# Substitution by substitution: a nanobody against TRM112

The target was multifunctional methyltransferase subunit TRM112 homolog A: MRLITHNMLSCNIKGVTSGFPLRIEAGNVIEKEVDFNPDFIRHMFAKIEWKALVEGARSMGYAELPEESPDAAVLKSDEPFLKKLHHALLELHLEEGALVCPETGRKFPVNKGIPNMLLHEDEV

The starting binder was this 123-residue nanobody: DVQLVESGGGLVQAGGSLRLSCAASGFTVGDRNMYWGRQAPGKGREWVSGILVLLGLTYYASSVKGRFTISRDNAKNTLYLQMNNLKPEDTALYYCATSKNLDAYMYDEADYWGQGTQVTVSS

The predicted pose of the binder on its target:
């Protein structure tokens, strides 16, 4: 699971109102190279919850993102920053671990890079 | 088995329009990330557009933005690419692609590719 996906996931258990972001319990994190695509990264930036990305990246061992979100205009001219964002979003893989609801503590396992977000019948 | 069959290519004059179709079988189009890519003669594959299910968005290469529109028809299990204001540099083999993995956001991370349909734009 990559951080771009993590940024879009929340706990949808019935009655949960603060199920985002999910906490990452990292068991095994690997790095895989992905071809740099600045246009894709610029498109994704507007959809990213920045604080959740910074926290998720730190949980996966990557601390090079600034705590404050830059202006979207900076992304047009700052290729080194775009490369950091690309690395965080697309090149860090949670292979084994869990995603944890911050409200209920419910764990969603991640195995072989795939999060299991299925809810039990009594949770919907 | 997954199959992707592209159609709607052909010869068109610059400024013209084409609509490409990608008929899918073996999965439901609405459940997966879907992409259009292209390959010009003597060049590598390049991404064109994608529909991303988890992100709930469509995206486009800067070279086609505002001219091309990706869409799908879940009832026909078909992906489309509407191409308007075509230019000679749009000449390429166009193919659709998909992945089982919802975490596959880039077209080159796709698991399955169609055979492609040729688009030729004359000046």
């Amino acid at each position: 699971m990559r951080l771009i996906t993590h940024n879009m996931l929340s706990c949808n258990i019935k009655g949960v109102t603060s199920g985002f972001p999910l906490r990452i319990e990292a068991g095994n994190v690997i790095e895989k190279e992905v071809d740099f695509n600045p246009d894709f990264i610029r498109h994704m930036f507007a959809k990213i919850e920045w604080k959740a990305l910074v926290e998720g990246a730190r949980s996966m061992g990557y601390a090079e993102l600034p705590e404050e979100s830059p202006d979207a205009a900076v992304l047009k001219s700052d290729e080194p920053f775009l490369k950091k964002l690309h690395h965080a979003l697309l090149e860090l893989h949670l292979e084994e671990g869990a995603l944890v609801c911050p409200e209920t503590g419910r764990k969603f396992p991640v195995n072989k890079g795939i999060p299991n977000m299925l809810l039990h019948e009594d949770e919907v | 088995d997954v199959q992707l069959v592209e159609s709607g290519g052909g010869l068109v004059q610059a400024g013209g329009s084409l609509r490409l179709s990608c008929a899918a079988s073996g999965f439901t189009v609405g459940d997966r990330n879907m992409y259009w890519g292209r390959q010009a003669p003597g060049k590598g594959r390049e991404w064109v557009s994608g529909i991303l299910v988890l992100l709930g968005l469509t995206y486009y290469a800067s070279s086609v933005k505002g001219r091309f529109t990706i869409s799908r028809d879940n009832a026909k299990n078909t992906l489309y690419l509407q191409m308007n204001n075509l230019k000679p540099e749009d000449t390429a083999l166009y193919y659709c692609a998909t992945s089982k993995n919802l975490d596959a956001y880039m077209y080159d991370e796709a698991d399955y590719w169609g055979q492609g349909t040729q688009v030729t734009v004359s000046s």

The site on the target brought together its N-terminal stretch (Met1, Arg2, Ile4, Thr5, Met8 and Leu9), a loop carrying Val34 and Asn37, and a helix displaying Asp39, Phe40, His43, Met44 and Lys47, with Leu90 and His93 nearby. Numbering is sequential along each chain and follows no antibody scheme.

All structures and binding effects here came from computation, not measurement. Each mutant was built on and compared with the working design, meaning the best so far. At first that was the starting nanobody, which could not be placed reliably on the target.

## Mutant 1: Y59L

Against the working design, Y59L likely tied on predicted binding. It replaced an aromatic side chain in the binder's CDR2 loop with a smaller aliphatic one. Neither version had a dependable pose to interpret, and Tyr59 stayed.

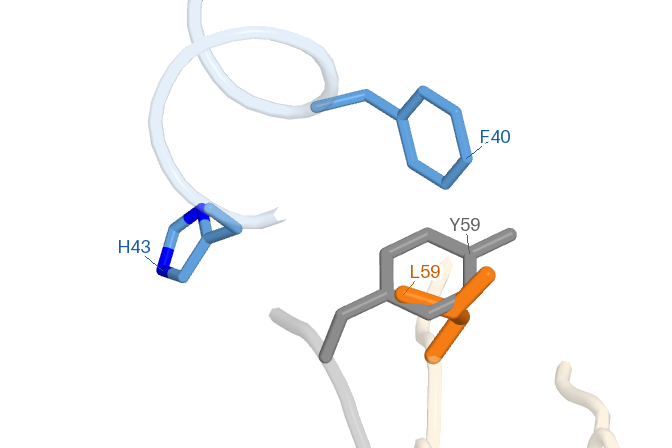
Y59L, with the old side chain in gray, the new one in orange, and target Phe40 and His43 in blue. The close-ups each come from a single predicted structure, whose polar contacts are dashed; the text follows the consensus of the predictions, so the two can differ.

## Mutant 2: D103Y

What D103Y did, basically, was reduce predicted binding. A small, negatively charged CDR3 residue became a bulky neutral one, but with both poses uncertain, no particular contact could be blamed. Asp103 was kept.

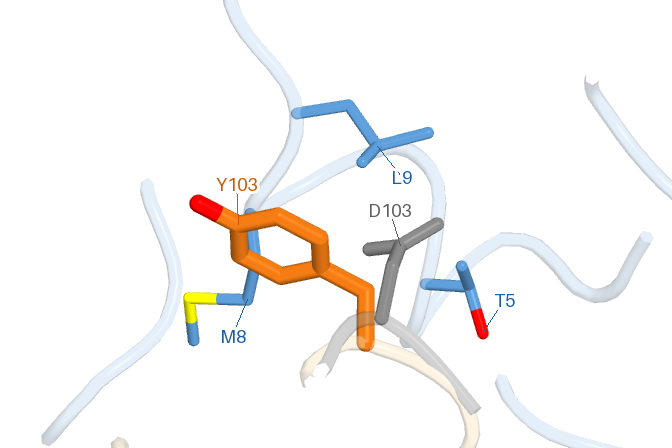
D103Y near target Thr5, Met8 and Leu9, with the old binder laid onto the new pose.

## Mutant 3: M106I

M106I left the binder's modelled hold on the target about as it was. Trading flexible methionine for branched isoleucine in CDR3 still gave no trustworthy pose, and the substitution was dropped.

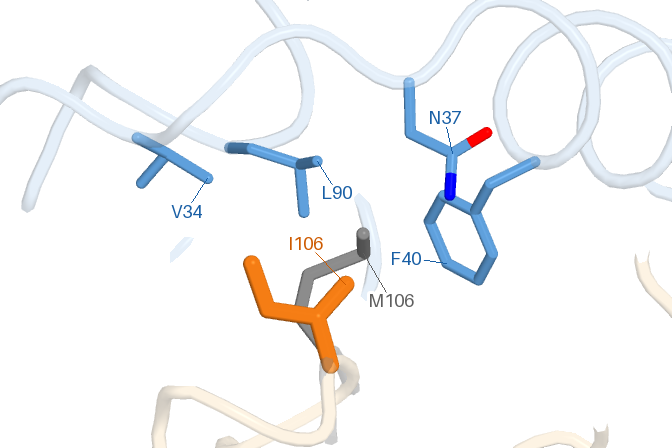
M106I beside target Val34, Asn37, Phe40 and Leu90.

## Mutant 4: G56R + L57M

Compared with the working design, G56R + L57M came out better in predicted binding. The nanobody now took a well-defined position, with Met57 of CDR2 resting against target His43 and Met44, while binder Arg56 only grazed target Lys47.

Methionine's long, pliable side chain may have suited that helix face, but the substitutions came together, so neither could take sole credit. Both entered the working design.

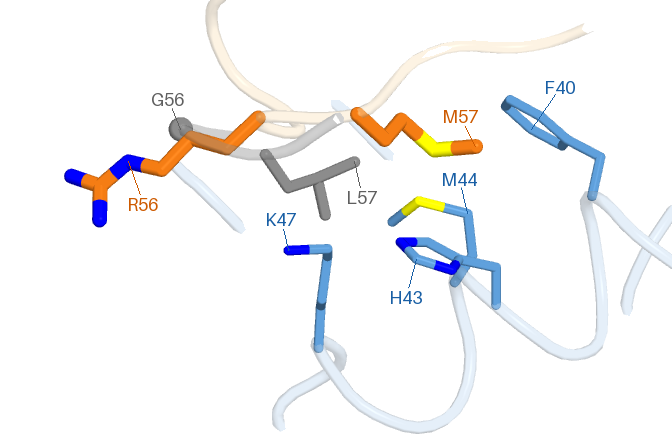
G56R + L57M with target Phe40, His43, Met44 and Lys47.

## Mutant 5: R56N

With R56N, the complex was predicted to stay about as stable as before. Like arginine, asparagine made only glancing contact with target Lys47. Removing a positive charge near that lysine apparently mattered little, and Arg56 remained.

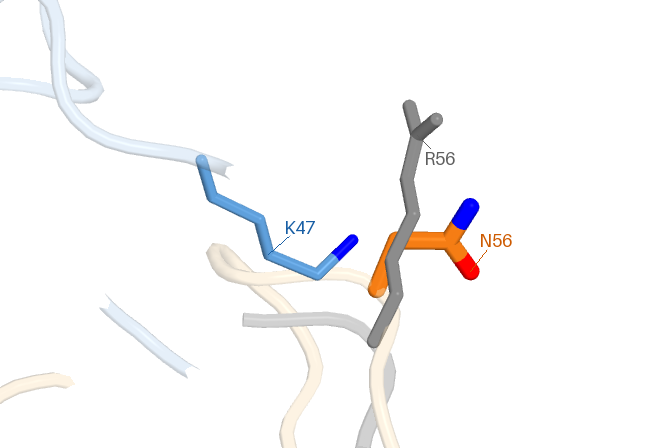
R56N next to target Lys47.

## Mutant 6: M106F

Predicted binding moved upward after M106F. In CDR3, Met106 had only brushed target Val34, whereas Phe106 nestled against target Val34, Phe40 and Leu90. The broad ring probably covered this hydrophobic patch more fully. Isoleucine had brought no such gain, though it was tried before the binder had a settled pose. Phe106 was carried forward.

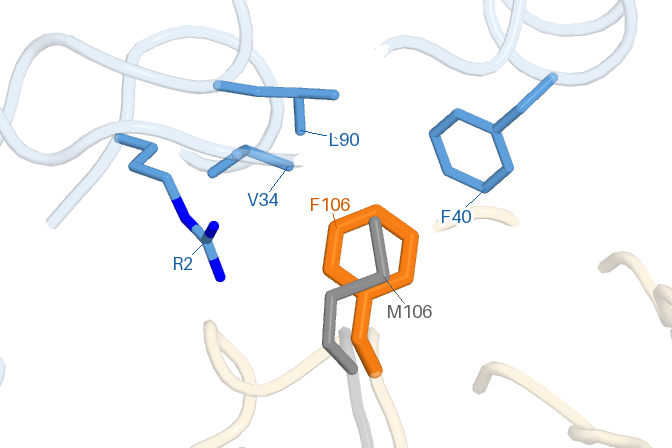
M106F among target Arg2, Val34, Phe40 and Leu90.

## Mutant 7: R56N

Against the updated working design, R56N again likely tied on computed binding. Either side chain scarcely reached target Lys47. Binder Met57 picked up packing against that lysine without a clear benefit, so the working design did not change.

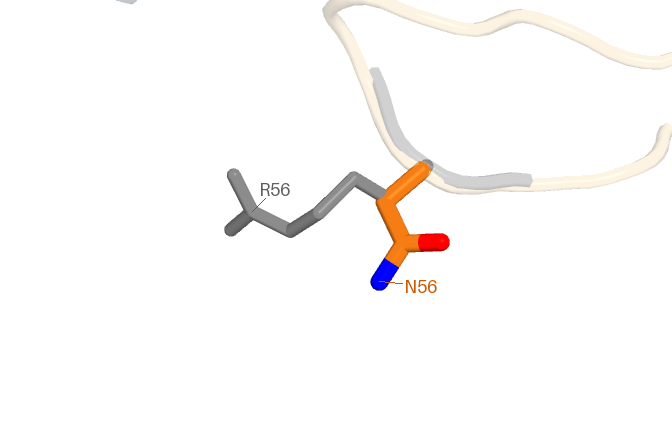
R56N, with no target residue close enough to be drawn.

## Mutant 8: Y105S

Y105S sharply reduced predicted binding. Tyr105 in CDR3 had done two jobs, lying against target Ile4 and hydrogen bonding to target Thr5. With serine, the binder could no longer be placed reliably. Serine also has a hydroxyl, but presumably lacked the ring's reach and packing surface. Tyr105 stayed.

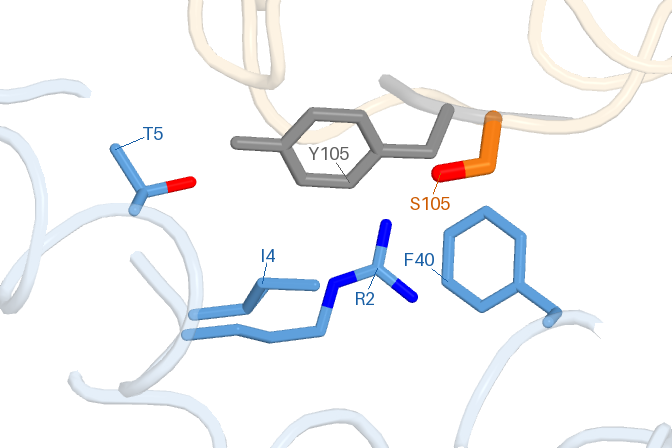
Y105S laid onto the earlier design's pose, near target Arg2, Ile4, Thr5 and Phe40.

## Mutant 9: Y59N

Y59N left the binder's predicted grip essentially unchanged. Binder Tyr59 had no consistent target contact at this stage, and asparagine merely skimmed target Phe40. Binder Leu55 gained packing against Phe40 while binder Phe106 lost it, possibly an even trade. The substitution was not kept.

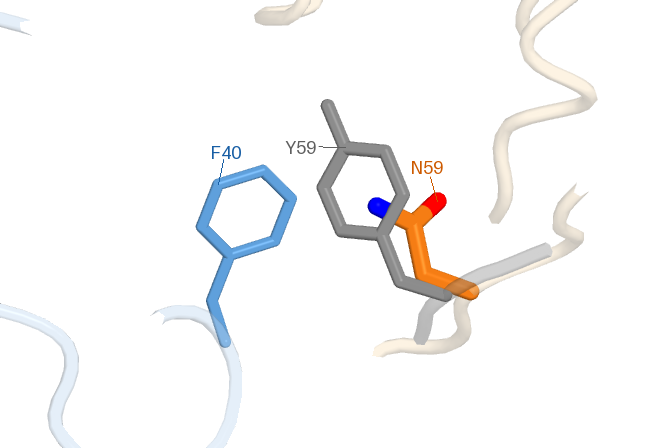
Y59N beside target Phe40.

## Mutant 10: L52F

Set against the working design, L52F was predicted to bind better. Leu52 in CDR2 had hardly reached target Phe40, but the larger phenylalanine packed against it, plausibly a favorable meeting of aromatic rings.

Other contacts rearranged too. The binder's framework Trp47 gained packing on target Phe40, its Met57 met target Lys47, and its Thr58 formed a backbone hydrogen bond to target His43. In exchange, binder Leu55 lost a backbone hydrogen bond to Lys47, and Met57 came off Phe40. The gain may have reflected this whole adjustment. Phe52 joined the working design.

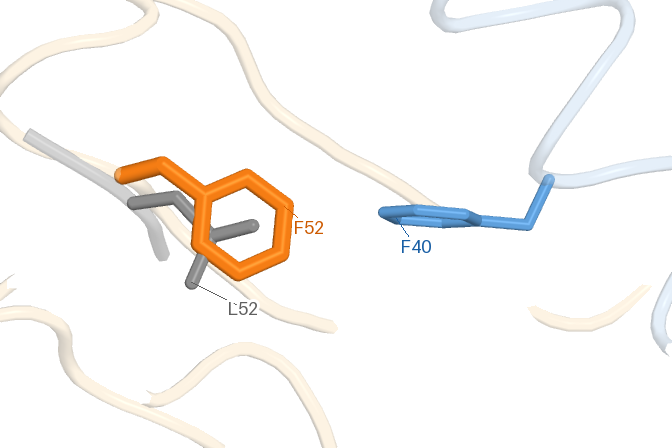
L52F with target Phe40.

## Mutant 11: Y59V

Owing to Y59V, the modelled complex weakened greatly. In the new working design, Tyr59 hydrogen bonded to target Asn37 and lay against target Phe40 and His43. Valine kept only the Phe40 contact, and the pose shifted: binder Trp47 and Phe52 lost their packing on Phe40, as did binder Leu54 on target Met8.

The earlier ties at position 59 suggest that tyrosine became important only once the surrounding interface brought it into play. It was retained.

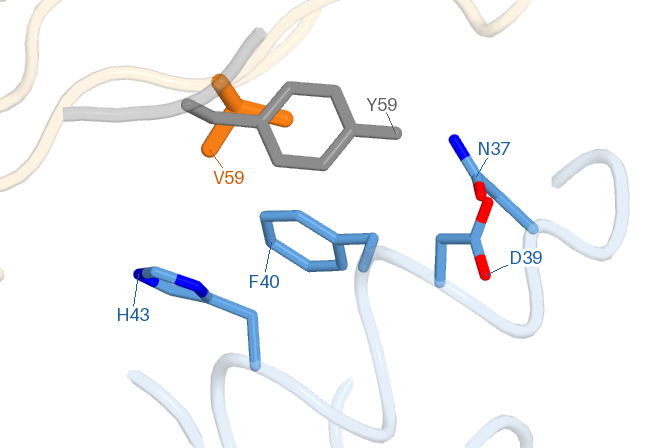
Y59V near target Asn37, Asp39, Phe40 and His43.

## Mutant 12: L54Y

Computed binding moved downward after L54Y. Leu54 in CDR2 had sat against target Met8, while tyrosine contacted target Thr5 and Leu9 instead. Binder Asp103 also lost its packing on Thr5, hinting that the larger ring intruded on a spot CDR3 already used. Leu54 stayed.

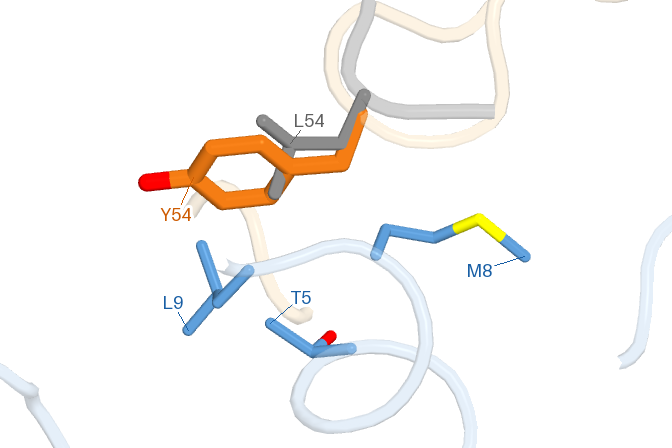
L54Y with target Thr5, Met8 and Leu9.

## Mutant 13: Y59R

Against the working design, Y59R likely lost on predicted binding, and by a wide margin. Tyrosine's contacts with target Asn37, Phe40 and His43 gave way to an uncertain pose. Arginine can form hydrogen bonds, but its flexible, charged side chain was probably a poor stand-in for the ring. It was set aside.

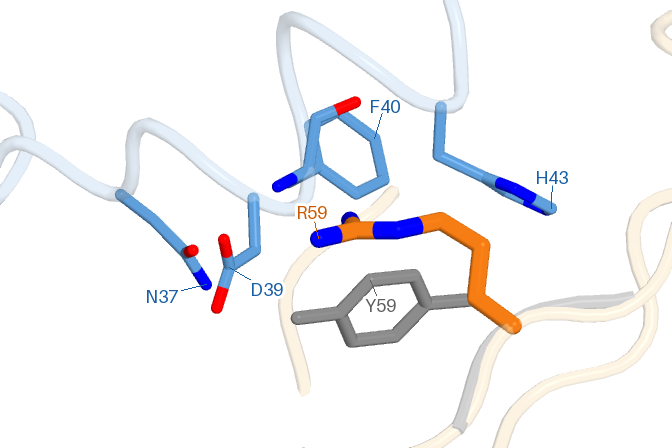
Y59R laid onto the earlier design's pose, with target Asn37, Asp39, Phe40 and His43.

## Mutant 14: E109S

What E109S did was cut predicted binding severely. Glu109 in CDR3 had formed a salt bridge with target Arg2, whereas short, neutral serine found no lasting contact. Binder Leu54 also slipped off target Met8. The charge pair appeared to help secure the target's N-terminal stretch, and Glu109 was kept.

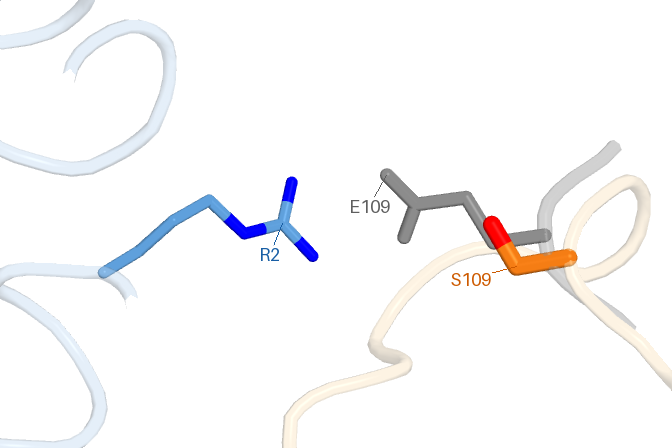
E109S beside target Arg2.

## Mutant 15: L55I

L55I left the binder's modelled hold looser. Both isomers packed against target Ile4, Met8 and Met44, so this CDR2 residue's own partners did not explain the drop.

Elsewhere, binder Phe106 gained contact with target Arg2, but the binder lost Trp47's packing on target Phe40, Leu54's on target Met8, and Thr58's backbone hydrogen bond to target His43. Isoleucine branches closer to the backbone and may have nudged the loop. Leu55 remained.

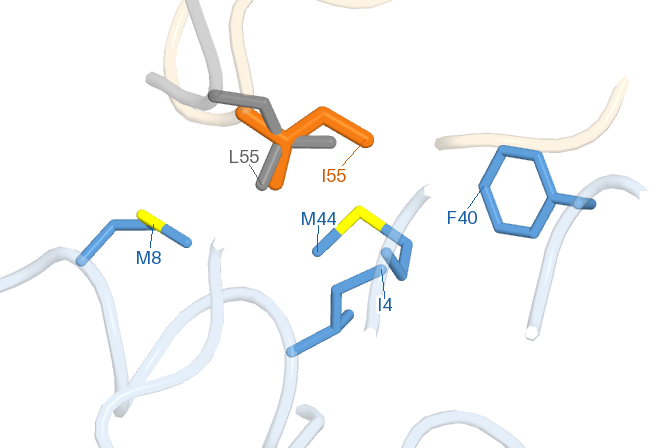
L55I among target Ile4, Met8, Phe40 and Met44.

## Mutant 16: Y105D

Next to the working design, Y105D came out far worse in predicted binding. Where binder Tyr105 had engaged target Ile4 and Thr5, aspartate yielded no credible pose. A short, charged group was probably ill-suited to covering Ile4, even with target Arg2 nearby. The substitution was discarded.

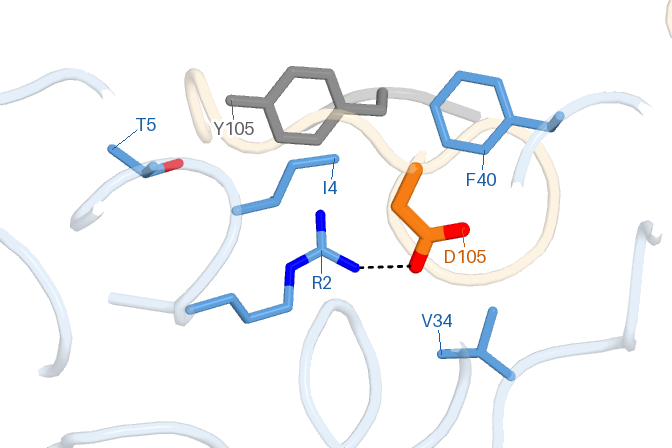
Y105D near target Arg2, Ile4, Thr5, Val34 and Phe40.

## Mutant 17: Y105R

With Y105R, the complex was predicted to weaken drastically, and its pose again became unreliable. Small polar, acidic and now long basic side chains had all failed to replace tyrosine against target Ile4 and Thr5. The missing ring was the likeliest common cause, and Tyr105 stayed.

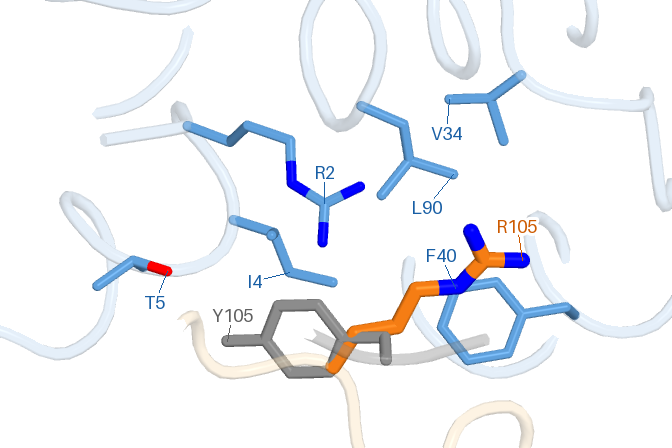
Y105R with target Arg2, Ile4, Thr5, Val34, Phe40 and Leu90.

## Mutant 18: D103W

Predicted binding moved steeply downward after D103W. Binder Asp103 had fitted against target Met1, Arg2 and Thr5, making a salt bridge and backbone-mediated hydrogen bonds with Arg2, plus a hydrogen bond to Thr5. Tryptophan left no dependable pose and was not kept. As with tyrosine earlier, a bulky neutral ring probably could not reproduce this compact polar network.

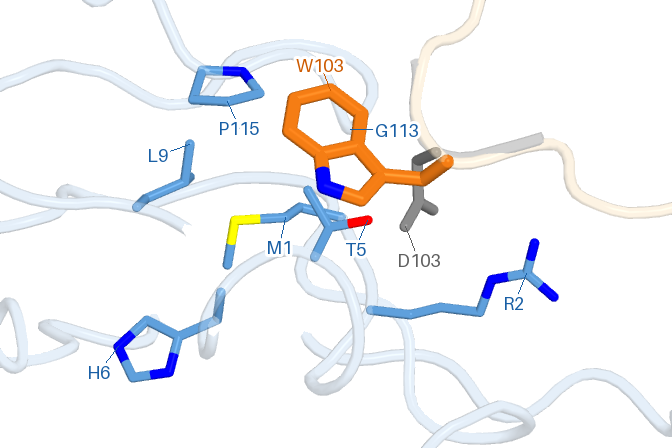
D103W laid onto the earlier design's pose, near target residues including Met1, Arg2 and Thr5.

## The final design

The best design overall carried L52F + G56R + L57M + M106F and was predicted to bind far better than the start, with a confidently modelled interface.

Its sequence was: DVQLVESGGGLVQAGGSLRLSCAASGFTVGDRNMYWGRQAPGKGREWVSGIFVLLRMTYYASSVKGRFTISRDNAKNTLYLQMNNLKPEDTALYYCATSKNLDAYFYDEADYWGQGTQVTVSS

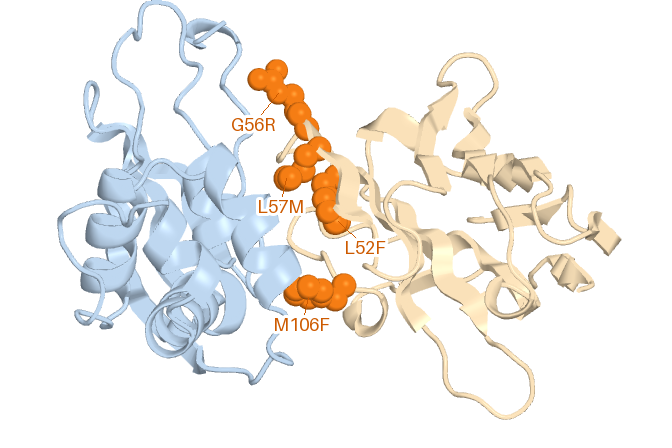
The whole final complex, with the target in pale blue, the binder in pale orange, and side chains that differ from the start as orange spheres.

## What this target wants from a binder

The predictions favored aromatic side chains around target Phe40, supplied by binder Trp47, Phe52, Tyr59 and Phe106. Phe106 also covered target Val34 and Leu90, while Tyr59 added a hydrogen bond to target Asn37. Beside them, the preferred CDR2 had leucines at 54 and 55 against target Met8, methionine at 57 along target His43, Met44 and Lys47, and a backbone hydrogen bond from Thr58 to His43. Binder position 56 accepted arginine or asparagine about equally.

At the target's N-terminus, the predictions favored acidic binder residues at 103 and 109 to pair with target Arg2, and tyrosine at 105 to span target Ile4 and Thr5. They argued against removing either charge, putting bulky rings at binder positions 54 or 103, switching to isoleucine at 55, or replacing a tyrosine that both packed and hydrogen bonded.